The starting design is a 116-residue nanobody that sits across the helices, strands and C-terminal stretch of its target, a DUF493 domain-containing protein from Bacteroidota.

Target: MLSDEVKERLRQRLDQVHEWPSVYMFKFILEPDADRLEAVTALFPPEAERLRKYSTSGKYLSLTFTEVMMSAGDVVERYDRASAIPGLIVL

Starting nanobody: QLQLVESGGGLVQAGGSLRLSCTASGSTAAMGWFRQGPGKEREFVAYINWLIIYIYYADSVKGRFTISRDNAKNTLYLQMNSLKSEDTAVYYCAATPESQFSLQVWGKGTRVTVSS

Modelled complex:
Amino acid sequence: MLSDEVKERLRQRLDQVHEWPSVYMFKFILEPDADRLEAVTALFPPEAERLRKYSTSGKYLSLTFTEVMMSAGDVVERYDRASAIPGLIVL
Amino acid sequence: QLQLVESGGGLVQAGGSLRLSCTASGSTAAMGWFRQGPGKEREFVAYINWLIIYIYYADSVKGRFTISRDNAKNTLYLQMNSLKSEDTAVYYCAATPESQFSLQVWGKGTRVTVSS
Repeated sequence: MLSDEVKERLRQRLDQVHEWPSVYMFKFILEPDADRLEAVTALFPPEAERLRKYSTSGKYLSLTFTEVMMSAGDVVERYDRASAIPGLIVL
Repeated sequence: QLQLVESGGGLVQAGGSLRLSCTASGSTAAMGWFRQGPGKEREFVAYINWLIIYIYYADSVKGRFTISRDNAKNTLYLQMNSLKSEDTAVYYCAATPESQFSLQVWGKGTRVTVSS
């Protein structure tokens, strides 16, 4: 869970660099785990997934989602939910 | 356009230490280190995301490497202790620019050679 201070700082920075609505890209790296993968994909509509690429060894998985976001607040809420998933590297 | 410059690589004996630096030309939301050993794929080493206050390390480096940032200097550090021959690689800095969250930028790399 992100603190209120972190959420407000993130919201302000997002508003500084984005106009809304806009297409926003969420990128993650994780060690594959069925529960972890299910948790992160559940944060997004099915059509948002753009990339699912395993490393050659299979040890790491890269995920990319794109979605039209209506506000910085919506982006912050998505990052807040993602922050609760153990082992998820947010790029 | 954001640029990353790595430094601090070199030749070091096993058991030794090195500190890598990566200076960004502008503000970043997150930064990290990846490495590519001879004949291997580029692999994750360590990452720090200060938008959400998370630090993550690859299992192979936990307890030996420490990632840190100097916010005032836009500089990321990787302190590498207890170096092993398997740590020999080109180390790449990567960053997510604050001005464009959907883009990841890479440095040219700095070579680390660990001799026995």

The structures here are modelled, so every effect on binding is a prediction too. Numbering is sequential along each chain, not by an antibody scheme.

The binder's Leu51, Ile52 and Ile53 lie against the target's helices, while its Phe44, Tyr47 and Tyr56 gather around target Ile89. From the binder's third loop, Glu98 pairs with target Arg13, and Phe101 rests on target Leu14, His18 and Tyr24. Each candidate is a mutation of the best design so far, the incumbent.

After Phe101→Leu, the predicted affinity is about the same, and phenylalanine stays. Where the ring rests on target Leu14, His18 and Tyr24, leucine only grazes His18, Tyr24 and Lys27. The contacts don't explain why this costs so little.

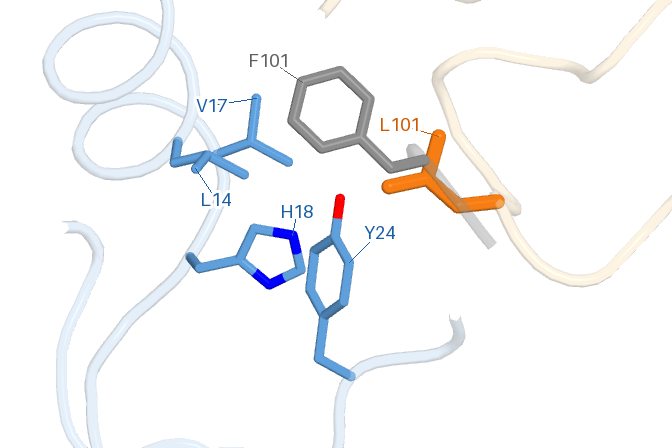
Phe101→Leu, with the old side chain gray, the new one orange, and target Leu14, Val17, His18 and Tyr24 blue. The close-ups each come from a single predicted structure, whose polar contacts are dashed; the discussion ignores those that don't recur across predictions.

The modelled interface after Glu98→Gln is plausibly less stable. Glutamate forms a salt bridge with target Arg13, whereas the glutamine variant cannot be placed reliably. The two side chains are close in size, so the charge is probably what matters.

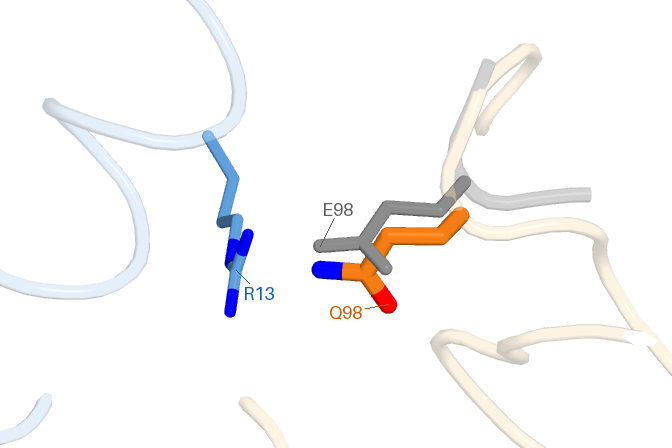
Glu98→Gln beside target Arg13.

Relative to the incumbent, Thr96→Leu makes the predicted interaction weaker. Threonine just brushes target Leu91, and with leucine the docking becomes uncertain. There may be too little room for the larger side chain.

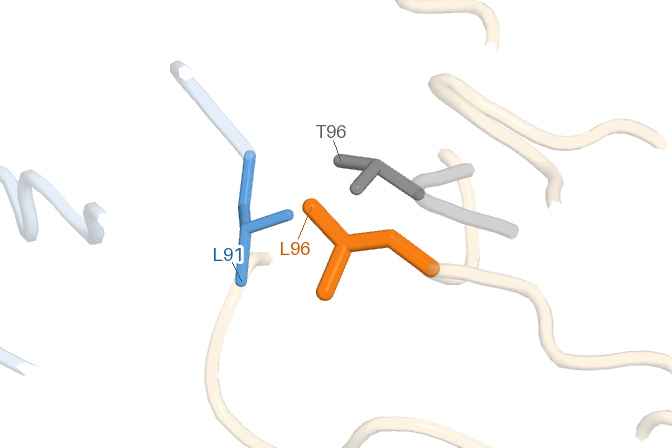
Thr96→Leu beside target Leu91.

For Ile53→Asp, we'd expect stronger binding, and this candidate becomes the incumbent. Both side chains lie against target Val6, while elsewhere binder Glu41 gains hydrogen bonds to target Ser55 and the Ser57 backbone. A carboxylate may suit a helix that carries target Arg9, but no salt bridge appears, so the local contacts leave the gain unexplained.

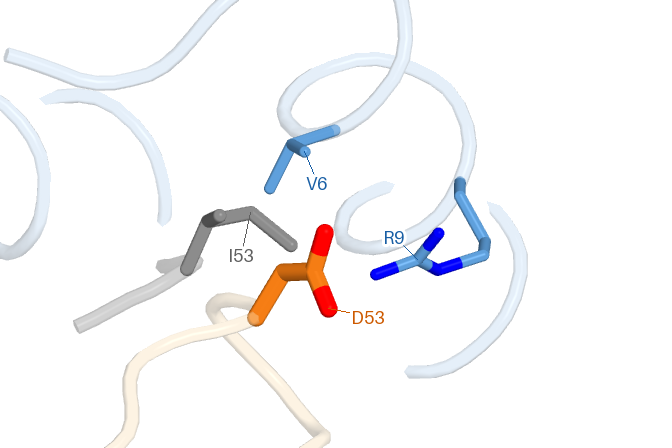
Ile53→Asp with target Val6 and Arg9.

Tyr56→Trp brings a decline in computed affinity. In the incumbent, tyrosine covers target Ile89 and Val90 and hydrogen-bonds to the Val90 backbone. Tryptophan contacts Leu88 and Ile89 and bonds to the Leu88 backbone instead, a shift along the target chain that seems to fit less well.

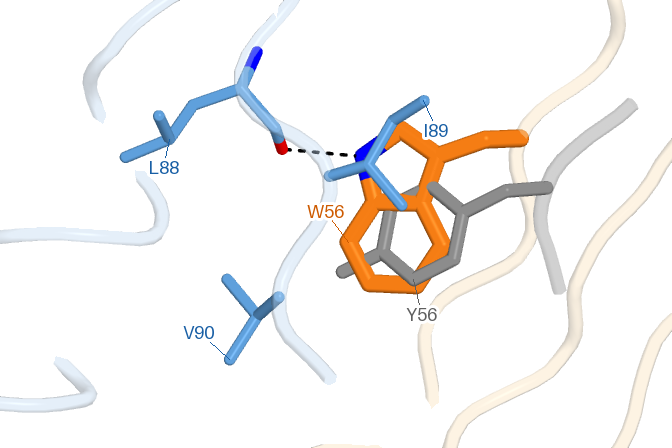
Tyr56→Trp with target Leu88, Ile89 and Val90.

Tyr56→Val is predicted to disfavor binding. No dependable arrangement of the complex emerges, but valine is short and has no hydroxyl, so it presumably can neither span target Ile89 and Val90 nor replace tyrosine's bond to the backbone.

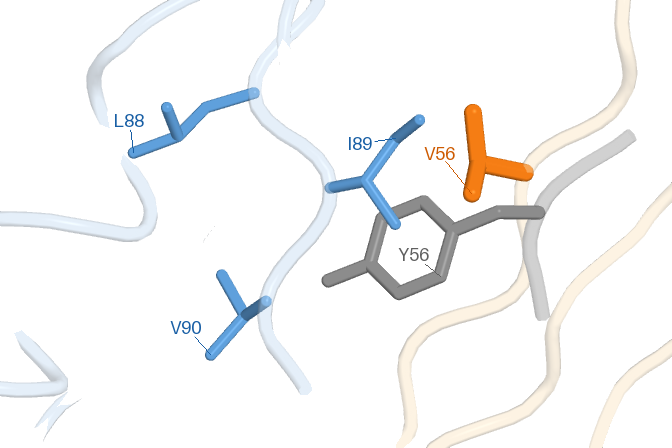
Tyr56→Val with target Leu88, Ile89 and Val90.

After Tyr54→Leu, the expected affinity is essentially unchanged, and the incumbent stands. Tyrosine bonds to the backbone of target Met1 and leans on Leu2 and Ser83, which leucine only skims. Those contacts apparently contribute little.

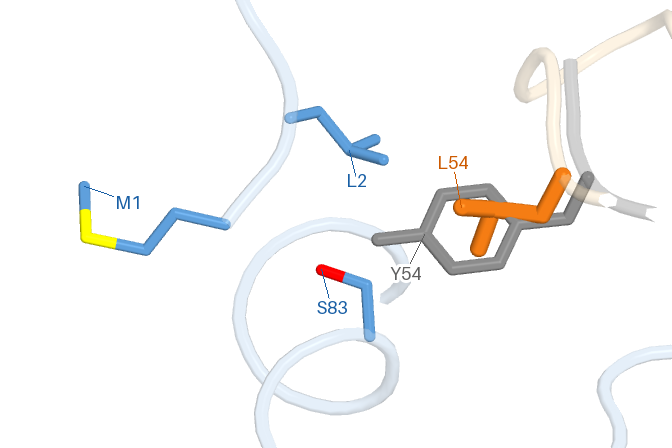
Tyr54→Leu with target Met1, Leu2 and Ser83.

With Tyr56→Met, the modelled interface is plausibly less stable. Methionine reaches target Gly87 and Ile89 but gives up the packing and hydrogen bond at Val90. Other contacts shift, including a new bond from the binder's Ser102 backbone to target Lys27, yet a flexible hydrophobic chain seems a poor substitute for the phenol.

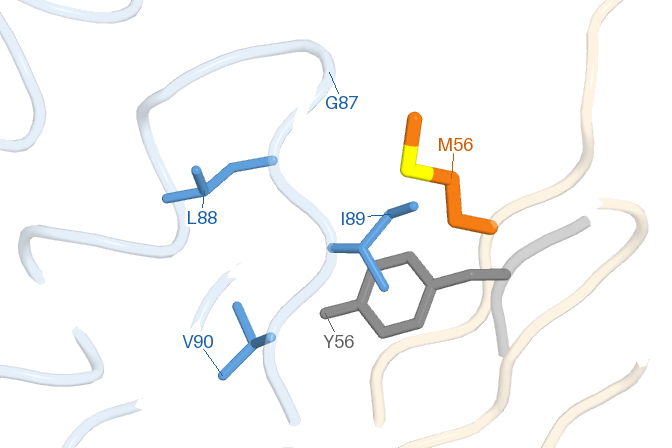
Tyr56→Met with target Gly87, Leu88, Ile89 and Val90.

Compared with the incumbent, Gln100→Asn makes the predicted interaction far stronger, and it is carried forward. Glutamine has no consistent partner, and asparagine only grazes target Val17 and His18, hardly enough to explain the effect. Elsewhere, binder Thr96 gains a hydrogen bond to target Lys27, binder Phe44 meets target Ile29, and binder Phe101 meets target Arg13, while binder Glu41 loses its recently added bonds. The shorter side chain may let the loop settle more snugly.

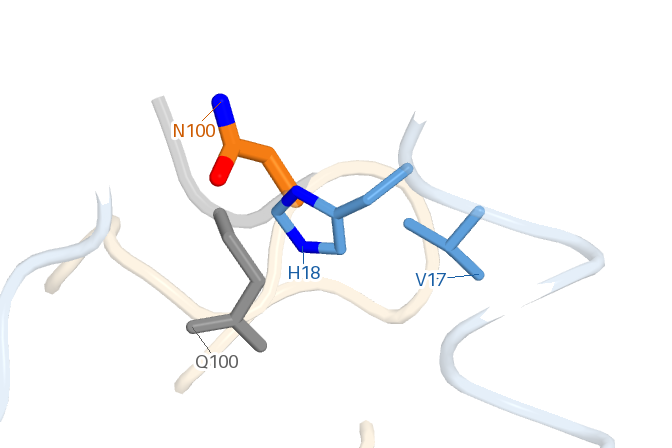
Gln100→Asn near target Val17 and His18, with the old binder laid onto the new pose.

For Tyr56→Ile, we'd expect much weaker binding than the new incumbent's. Tyrosine's hold on target Ile89 and Val90 gives way to an uncertain docking. As with valine, a branched aliphatic side chain probably lacks both the reach and the hydrogen bond needed here.

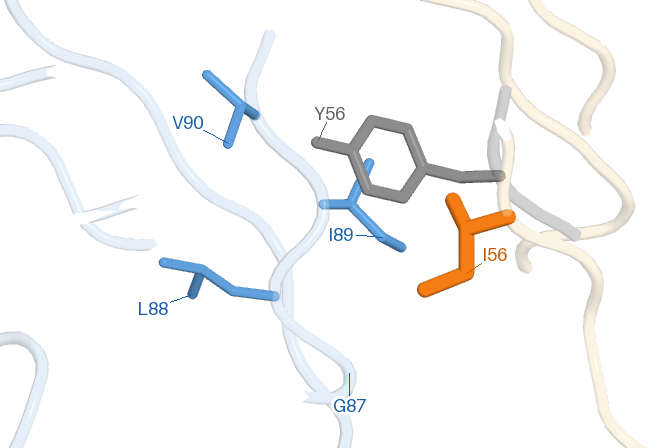
Tyr56→Ile with target Gly87, Leu88, Ile89 and Val90.

Leu103→Glu registers as a decline in predicted affinity. Either residue bonds to target Lys27 through its backbone, and the new carboxylate makes no salt bridge. Binder Thr96 loses its bond to that lysine, and binder Phe44 leaves target Ile29 and Tyr60. These losses seem to outweigh new bonds from binder Glu41 to target Ser55 and Ser57.

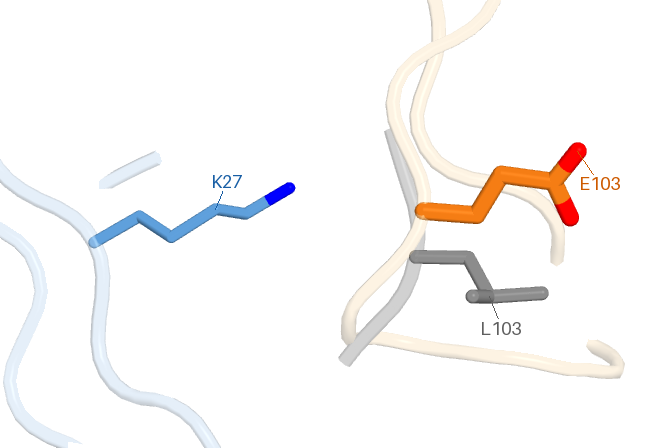
Leu103→Glu beside target Lys27.

Phe101→Leu, made in the present incumbent, is predicted to disfavor binding strongly. The ring now lies among target Arg13, Leu14, Val17 and Tyr24, with the residue's backbone bonded to His18 and Lys27. Leucine keeps only Leu14 and Val17, and binder Thr96 also lets go of target Lys27. The same mutation is neutral in the starting design, which suggests that the ring matters once the loop is well seated.

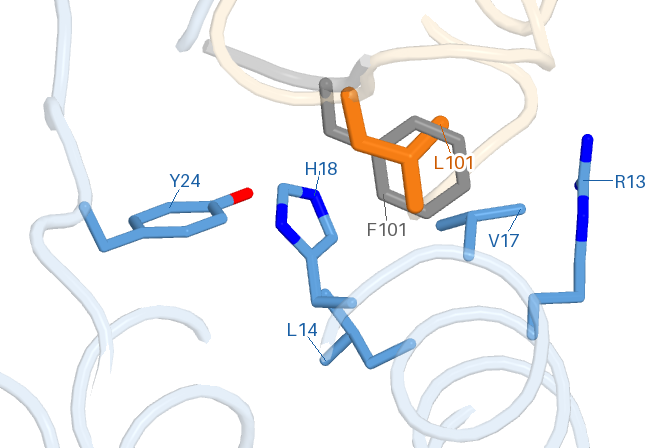
Phe101→Leu with target Arg13, Leu14, Val17, His18 and Tyr24.

After Ser102→Asn, the computed affinity is higher, and the mutation is kept. Serine touches target Met25 and bonds to its backbone. Asparagine retains that, adds a bond to the Val23 backbone, rests on Tyr24, and bonds to Lys27 through its own backbone. An amide can both donate and accept hydrogen bonds, which probably suits this strand. Binder Phe101 also gains packing against target His18, although the bond from binder Thr96 to target Lys27 goes.

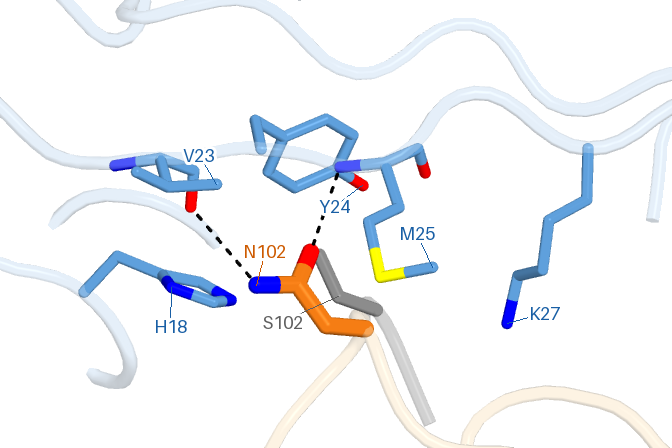
Ser102→Asn with target His18, Val23, Tyr24, Met25 and Lys27.

The modelled interface after Asn49→Asp is plausibly far less stable. Asparagine hydrogen-bonds to the backbone of target Val90, while the aspartate variant finds no convincing placement. If the amide donates to a carbonyl there, a carboxylate would replace that bond with repulsion.

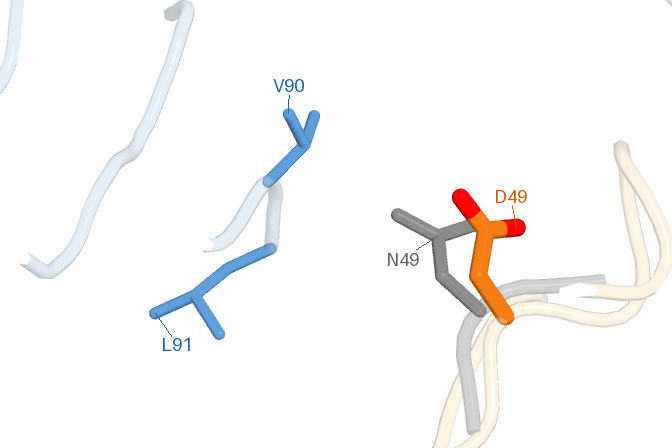
Asn49→Asp near target Val90 and Leu91, with the variant laid onto the earlier design's pose.

Against the incumbent, Tyr47→Leu weakens the predicted interaction. Both side chains contact target Leu91, and the only bond lost is elsewhere, between the binder's Phe101 backbone and target Lys27. The broad ring may help position the partners, though the local contacts don't establish that.

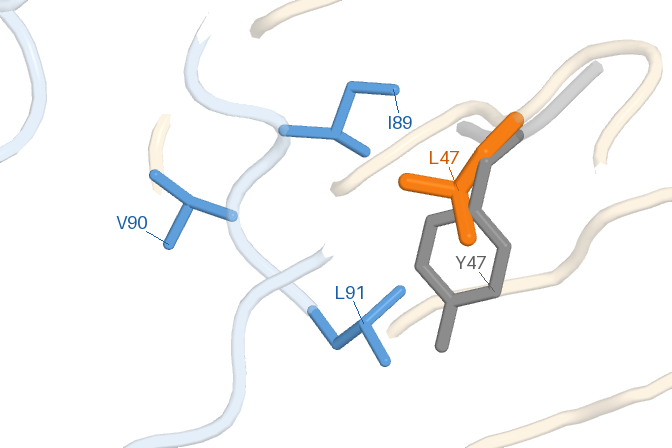
Tyr47→Leu with target Ile89, Val90 and Leu91.

For Ala29→Arg, we'd expect weaker binding. Alanine scarcely reaches target Arg13, whereas arginine bonds to the backbone of target Leu91 but brings its positive charge close to Lys27. Among several other shifts, binder Tyr56 and Phe101 lose packing against target Val90 and Arg13, respectively. Repulsion and crowding may cost more than the new contacts return.

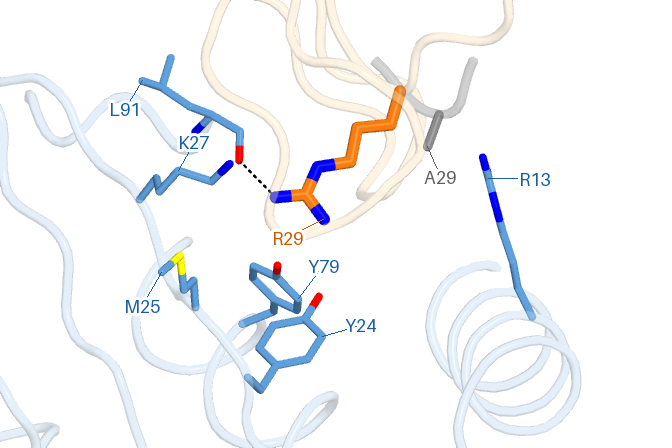
Ala29→Arg with target Arg13, Tyr24, Met25, Lys27, Tyr79 and Leu91.

Asn49→Val produces a steep decline in predicted affinity. Valine's side chain cannot reproduce the hydrogen bond to the backbone of target Val90, and the complex has no trustworthy geometry. Together with the aspartate result, this points to a need for the neutral amide.

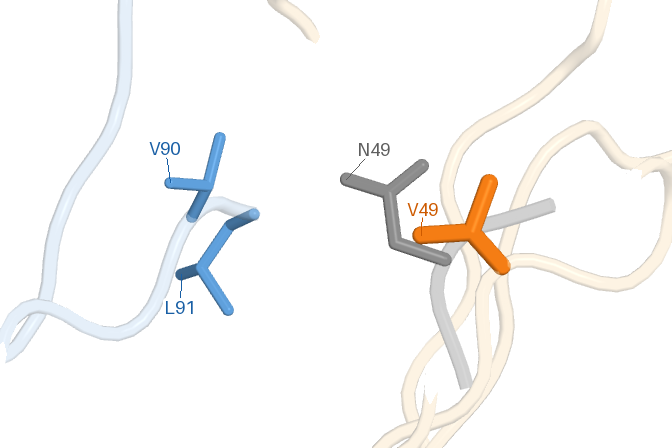
Asn49→Val near target Val90 and Leu91, with the variant laid onto the earlier design's pose.

The best design overall carries Ile53→Asp, Gln100→Asn and Ser102→Asn. Its interface is modelled with confidence, and it is predicted to bind far better than the start.

Final nanobody: QLQLVESGGGLVQAGGSLRLSCTASGSTAAMGWFRQGPGKEREFVAYINWLIDYIYYADSVKGRFTISRDNAKNTLYLQMNSLKSEDTAVYYCAATPESNFNLQVWGKGTRVTVSS

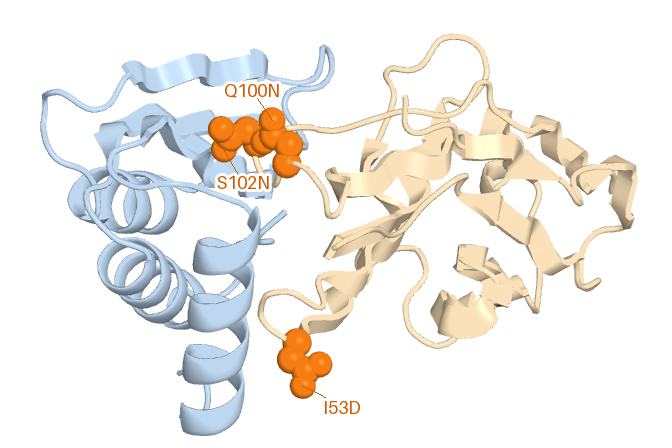
The final complex, with the target pale blue, the binder pale orange, and side chains that differ from the start as orange spheres.

The predictions favor a binder that hydrogen-bonds to this target's backbone and places aromatic rings alongside. At the target's C-terminal stretch, that means binder Asn49 and Tyr56 bonding to target Val90, with binder Tyr47 against target Leu91. In the binder's third loop, it means an acid at 98 for target Arg13, a short amide at 100, phenylalanine at 101 between helix and strand, and asparagine at 102 for the backbone of target Val23 and Met25. Aspartate is preferred to isoleucine at binder position 53, while 54 tolerates leucine.

On the binder, the models argue against replacing the rings at 47, 56 or a well-seated 101 with aliphatic chains, enlarging 56 to tryptophan, giving up the amide at 49, or putting leucine at 96. They also disfavor both charges tried near target Lys27, arginine at binder position 29 and glutamate at 103.